Swapping side chains in a minibinder against dihydrofolate reductase

The target was a bacterial dihydrofolate reductase: MEIILIAAIAKNRIIGRNNKMPWHIPEELQLFKKTTMGFPMIMGRKTFESLANPLPGRRHIVLSRNHDYAPGGAEYASSLTAALEMCKDAEKVFIIGGSQIFRQALTVATGMILTFIHREVEGDVTFPDFSNLEFVETGRKEYPECAEPFTVVTYRRIQPEP

The starting minibinder was: GLTPEEMLEELYKAFLKFFEEQRKKGKKVTKKSYKKMEKLLKIGAKIIEDPEKLLEFHEDDDDAEMNLHFLDALIEIQRRR

Every structure and binding outcome here came from prediction, and none from measurement.

The first candidate carried the binder swaps L55S/E56L/H58L. L55, in helix 3, had packed against target L80 and V108, E56 had hydrogen-bonded to target S79 and T81, and H58, in the following loop, had lain along target L63, S64 and R65. Introducing these swaps decreased the predicted affinity. No reliable pose emerged, so the lost packing and hydrogen bonds were only suspects. The starting design remained the template, the best design so far.

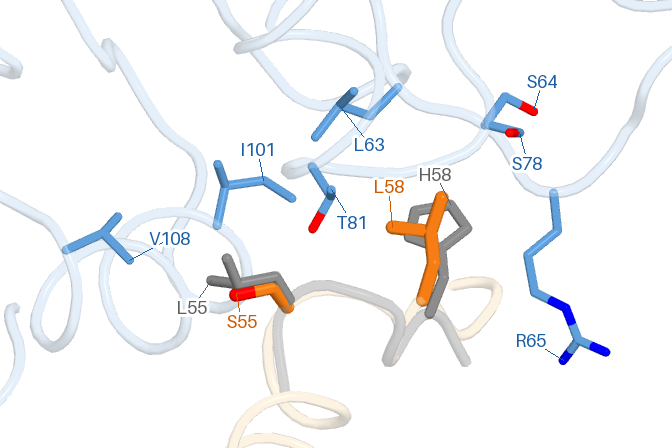
H58L and L55S near target L63, R65 and V108, with old side chains gray, new ones orange and target residues blue. Dashes in these pictures mark polar contacts in a single prediction; a bond that most other predictions lack is treated as absent in the text.

Next came L54M/L71I/D72A. L54 had rested on target T107, while in helix 4, L71 had packed on target Q100 and R103, and D72 had formed a salt bridge with R103. This binder was predicted to stick far worse than the template and could not be placed with confidence. Alanine cannot form a salt bridge, and isoleucine's branching may have spoiled the fit, but neither effect was isolated.

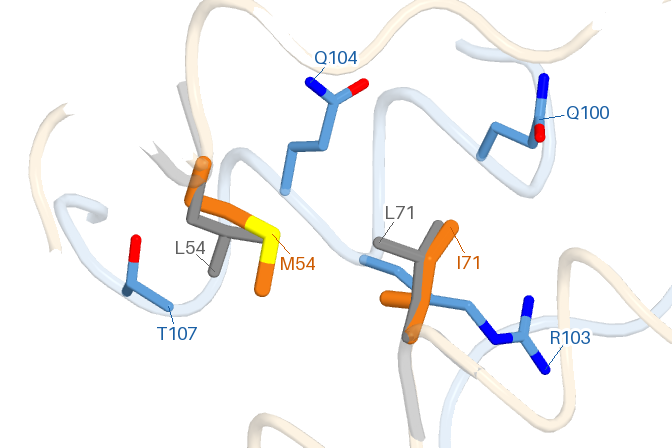
L71I and L54M, laid onto the earlier pose, with target Q100, R103 and T107.

The binder was then altered by L55N/L68N, replacing the leucine against target L80 and V108 and another against target S99, Q100 and R103. Its predicted grip loosened, and its position became uncertain. Asparagine is close to leucine in size but polar, and burying an amide without hydrogen-bond partners is costly, which may have mattered at either site.

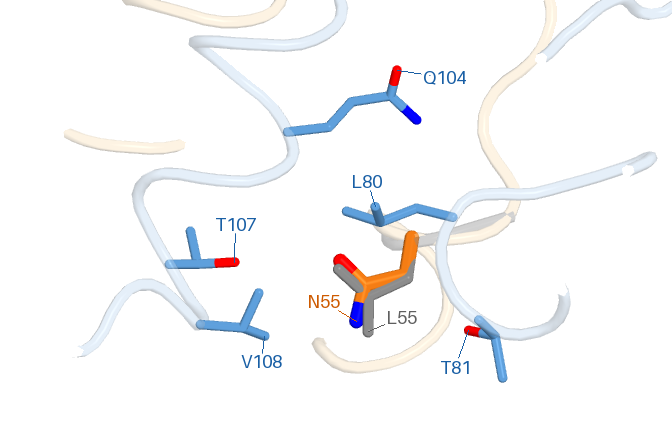
L55N with target L80, T81 and V108.

E59D/R79Y changed a loop glutamate that had paired with target R65 and a helix 4 arginine that had touched target N132. After these swaps, the predicted affinity was higher, and this candidate became the template. D59 made a backbone hydrogen bond to target Q100, Y79 packed on target T107 and L133, and binder D60 gained a salt bridge with target R45. The aromatic ring plausibly suited that partly nonpolar patch, though the loop's new contacts may also have helped.

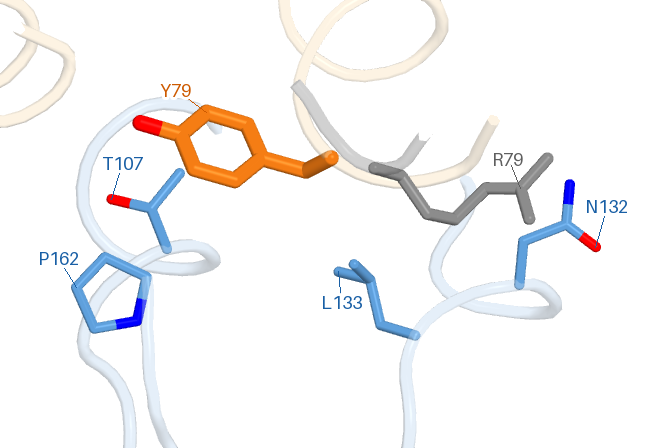
R79Y with target T107, N132 and L133.

L71N stood alone, at a leucine now packed against target Q100, R103 and Q104. Relative to the template, the computed affinity was sharply lowered, with no dependable pose. Glutamine and arginine have polar tips but hydrocarbon stems, and leucine probably covered those stems in a way asparagine could not.

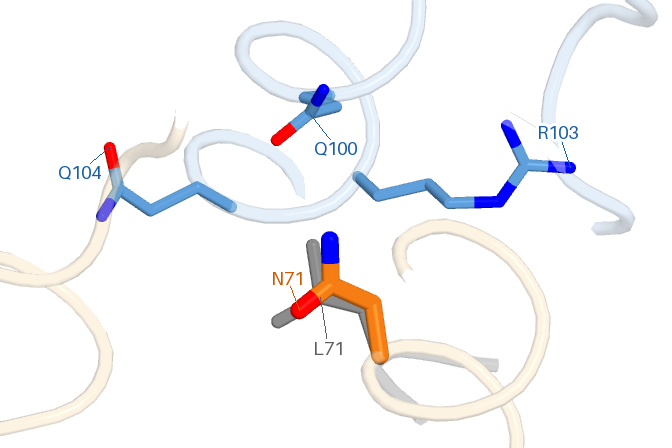
L71N with target Q100, R103 and Q104.

H58Y replaced a histidine that lay against target L63, S64 and R65 and hydrogen-bonded to the L63 backbone. Once it was introduced, the binder was predicted to be neither appreciably tighter nor weaker, and the template stayed. Tyrosine kept those contacts and reached target I101, while binder L55 lost a backbone hydrogen bond to target T81. One polar ring apparently served about as well as another.

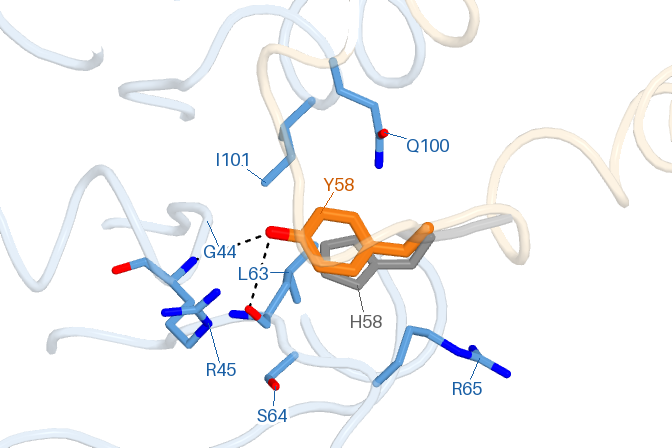
H58Y with target L63, S64, R65 and I101.

D59Q changed the loop residue whose backbone bonded to target Q100. Introducing it left the predicted affinity essentially unchanged, and it was not kept. Q59 only brushed the target, and that hydrogen bond disappeared, so aspartate seemed dispensable here in this template.

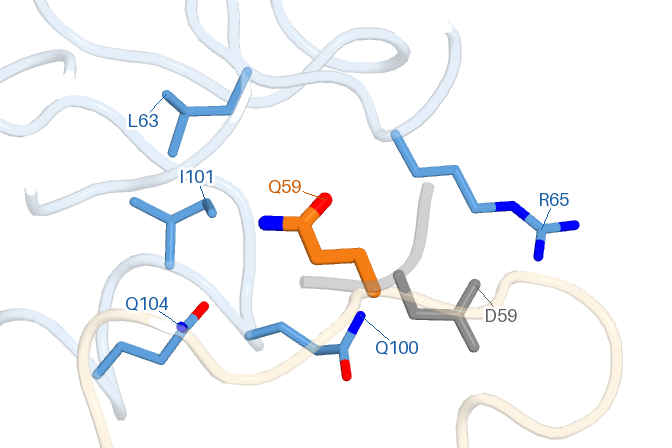
D59Q with target L63, R65 and Q100.

In E56N/D63K, the old glutamate had hydrogen-bonded to target T81, and the old loop aspartate had touched target V125. The binder bearing both was expected to stick far worse than the template, and no convincing pose was found. Making an acidic loop more positive near target R45, K46 and R65 may have been unfavorable, but E56N could also have contributed.

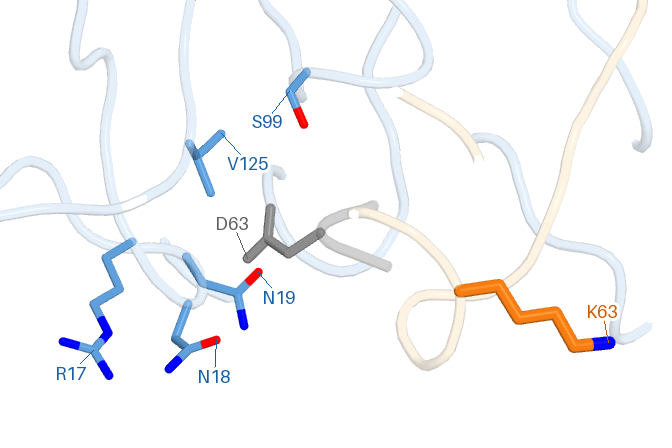
D63K, laid onto the earlier pose, with target R17, S99 and V125.

F57M/L71R altered a phenylalanine that packed on target Q100 and the leucine against target Q100, R103 and Q104. The modelled grip was greatly loosened, leaving the placement unresolved. Arginine at 71 would bring a positive charge up to target R103, a likely source of repulsion, although losing the ring at 57 might have hurt too.

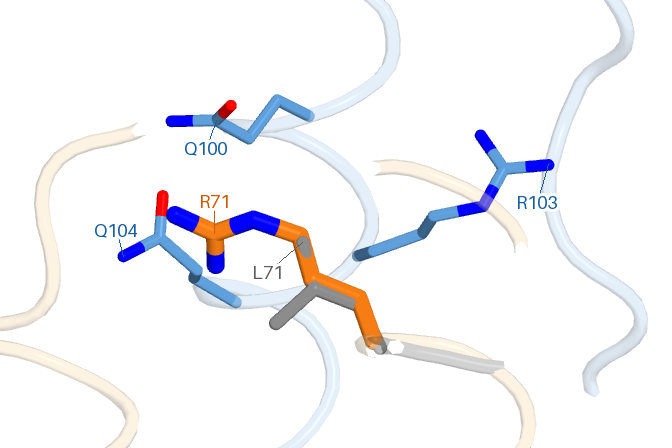
L71R, laid onto the earlier pose, with target Q100, R103 and Q104.

L68F enlarged the helix 4 residue lying on target S99, Q100 and R103. After this swap, the predicted affinity was lower. Phenylalanine touched the same residues, but binder D60 lost its salt bridge to target R45 and its hydrogen bond to S64, and binder H58 left target L63. The bulkier ring may have nudged the binder enough to disturb its loop.

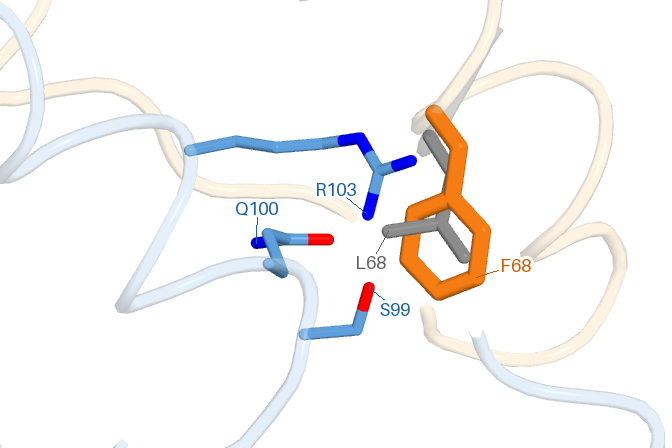
L68F with target S99, Q100 and R103.

The next candidate was E56D/I75V/R80E. E56 had bonded to target T81, I75 had packed on target R103, and R80 had made no lasting contact. Relative to the template, its computed affinity was lowered. D56 kept the hydrogen bond and E80 found no steady partner, while V75 only grazed R103. The shorter valine was a plausible cause, though the charge reversal at 80 could not be excluded.

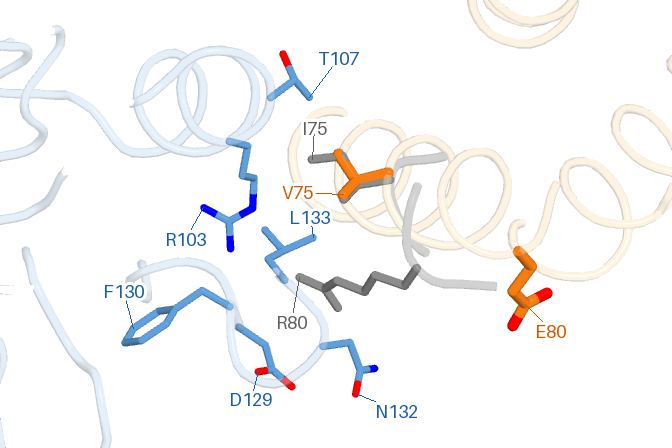
I75V and R80E with target R103, T107 and N132.

A64E changed a helix 4 alanine that had no steady contact with the target. Once it was introduced, the design became a tighter binder in the prediction and took over as the template. E64 had no steady contact either, so the contacts did not explain the gain.

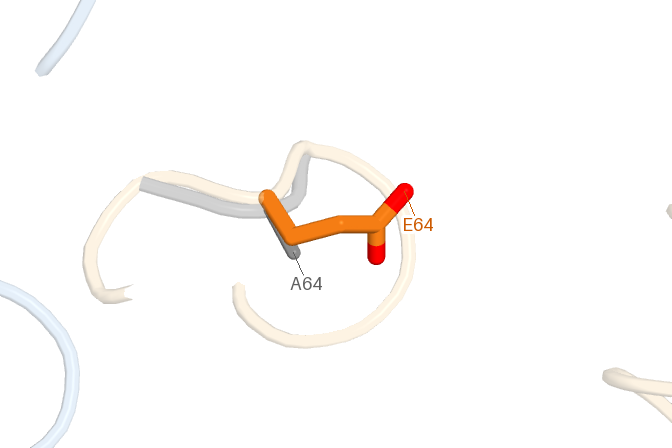
A64E, with no target residue close enough to be drawn.

L55A/L71V/E76Q shrank the leucine against target L80, T81 and V108 and the one against target Q100 and R103, and neutralized a glutamate that skimmed target N132. Introducing these swaps greatly decreased the predicted affinity, and no trustworthy pose remained. Less packing at both leucine sites was a likely reason, but their shares could not be separated.

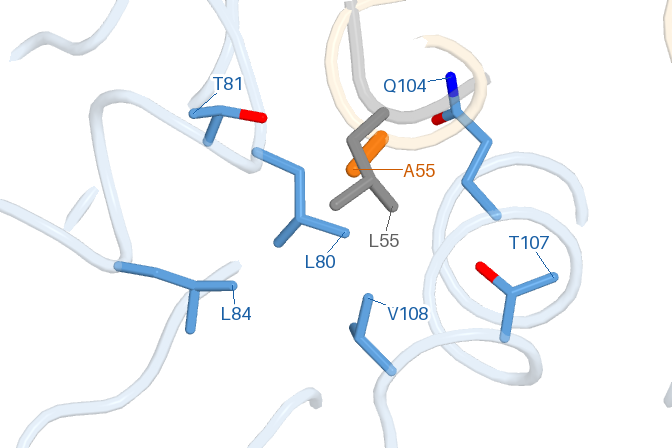
L55A with target L80, T81 and V108.

E56D was then tried alone, where the glutamate now only brushed target R65, S79 and T81. This binder was predicted to stick about as well as the template, which was retained. D56 hydrogen-bonded to target T81 without evident benefit. That suggested the earlier loss with E56D/I75V/R80E had come from the other two swaps.

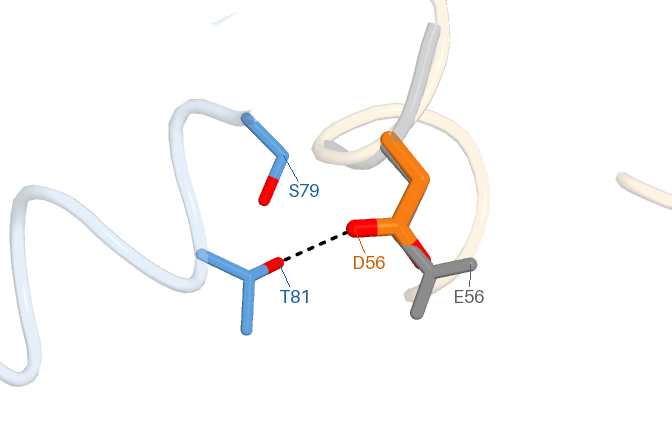
E56D with target S79 and T81.

The binder was next altered by D59A/D60G/Y79E. D59's backbone had bonded to target Q100, D60 had engaged target R45, S64 and R65, and Y79 had packed on target T107 and L133. The predicted grip was much loosened. The pose shifted, A59 and G60 scarcely reached the target, and E79 kept only L133. Since D59Q had been tolerated, losing D60's polar contacts or the tyrosine ring seemed the likelier cause.

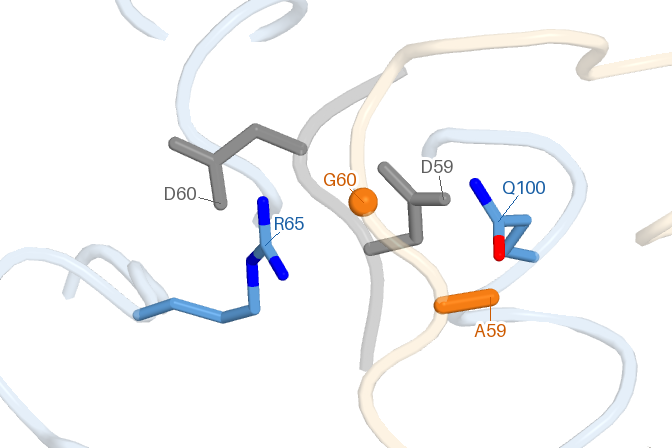
D60G and D59A with target R65 and Q100, the old binder laid onto the new pose.

L55Y/D61Y/L71Q replaced the leucine on target L80, T81 and V108, an aspartate salt-bridged to target K46, and the leucine on target Q100 and R103. After these swaps, the predicted affinity was far lower, and the binder could not be reliably placed. Crowding at 55, the missing charge at 61 and a polar group at 71 were all possible reasons.

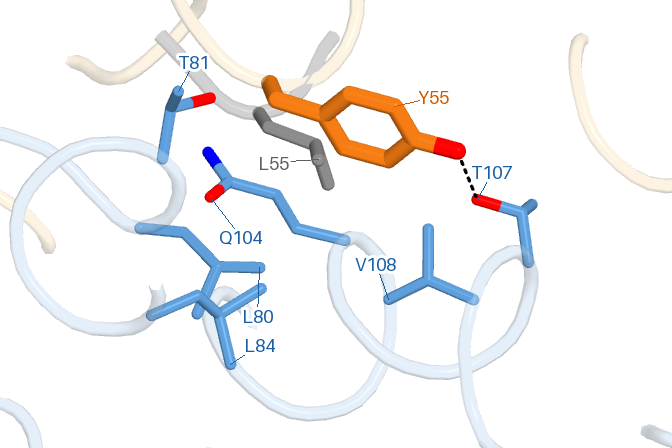
L55Y with target L80, T81 and V108.

In E52K/L55T/H58G, E52 had grazed target T81, L55 had packed on target L80, T81 and V108, and H58 had lain along target L63, S64, R65 and I101. Relative to the template, the predicted affinity was greatly raised, and these swaps were kept. K52 made no steady contact. T55 preserved the backbone bonds to L80 and T81 and the packing on L80 and V108, and added hydrogen bonding to T81. G58 bonded through its backbone to target Q104, while binder F57 and D59 found new partners in target R65 and R45, respectively. Threonine offers both a methyl and a hydroxyl, a combination the other replacements at 55 lacked, and glycine may have let the loop resettle. No swap could be credited alone.

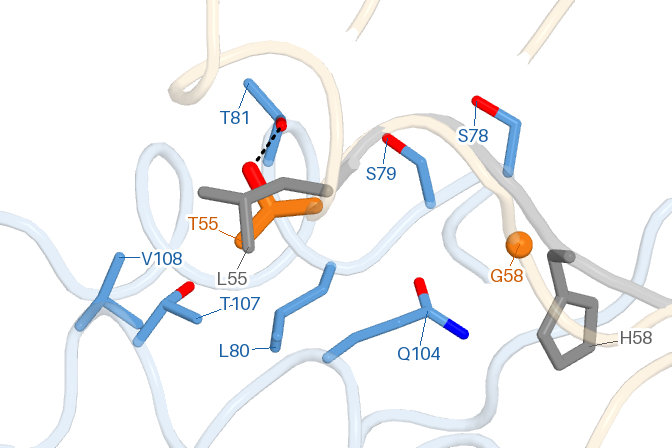
L55T and H58G with target L80, T81, Q104 and V108.

That candidate was the best overall. It differed from the start by E52K/L55T/H58G/E59D/A64E/R79Y and was predicted to bind far better, through a confidently modelled interface.

Its sequence was: GLTPEEMLEELYKAFLKFFEEQRKKGKKVTKKSYKKMEKLLKIGAKIIEDPKKLTEFGDDDDDEEMNLHFLDALIEIQYRR

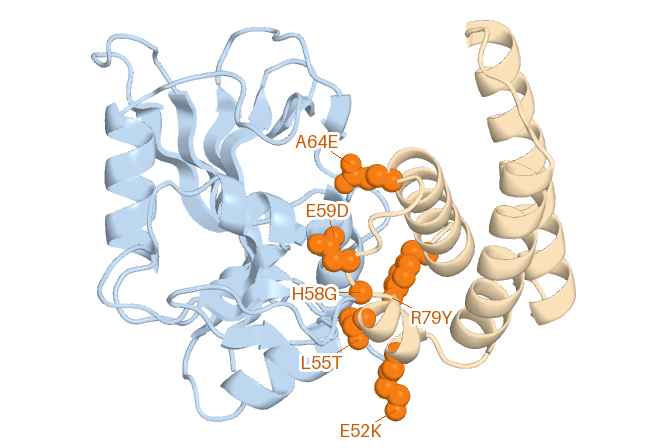
The final complex, with the target pale blue, the binder pale orange and side chains that differ from the start as orange spheres.

The predictions favored a binder whose helix 4 covered target Q100 and R103 with aliphatic side chains: L68, L71 and I75, with D72 pairing with R103. Every candidate that replaced L71 fared far worse, though only asparagine was tested alone. Further along, they favored tyrosine at 79 against target T107 and L133. In helix 3, they favored a residue at 55 able to pack on target L80 and V108 while hydrogen-bonding to T81, as threonine did, with L54 and F57 against target Q104.

The favored loop had glycine at 58 followed by acidic residues, with D60 and D61 finally pairing with target R65 and R45, respectively. Glutamate at 64 also helped, and it touched target Q100 in the final model. The changes to avoid, by these predictions, were polar residues at 71 and extra bulk at 68. Less certainly, since they came in combinations, so were shortening I75 and stripping negative charge from binder positions 60, 61, 63 or 72.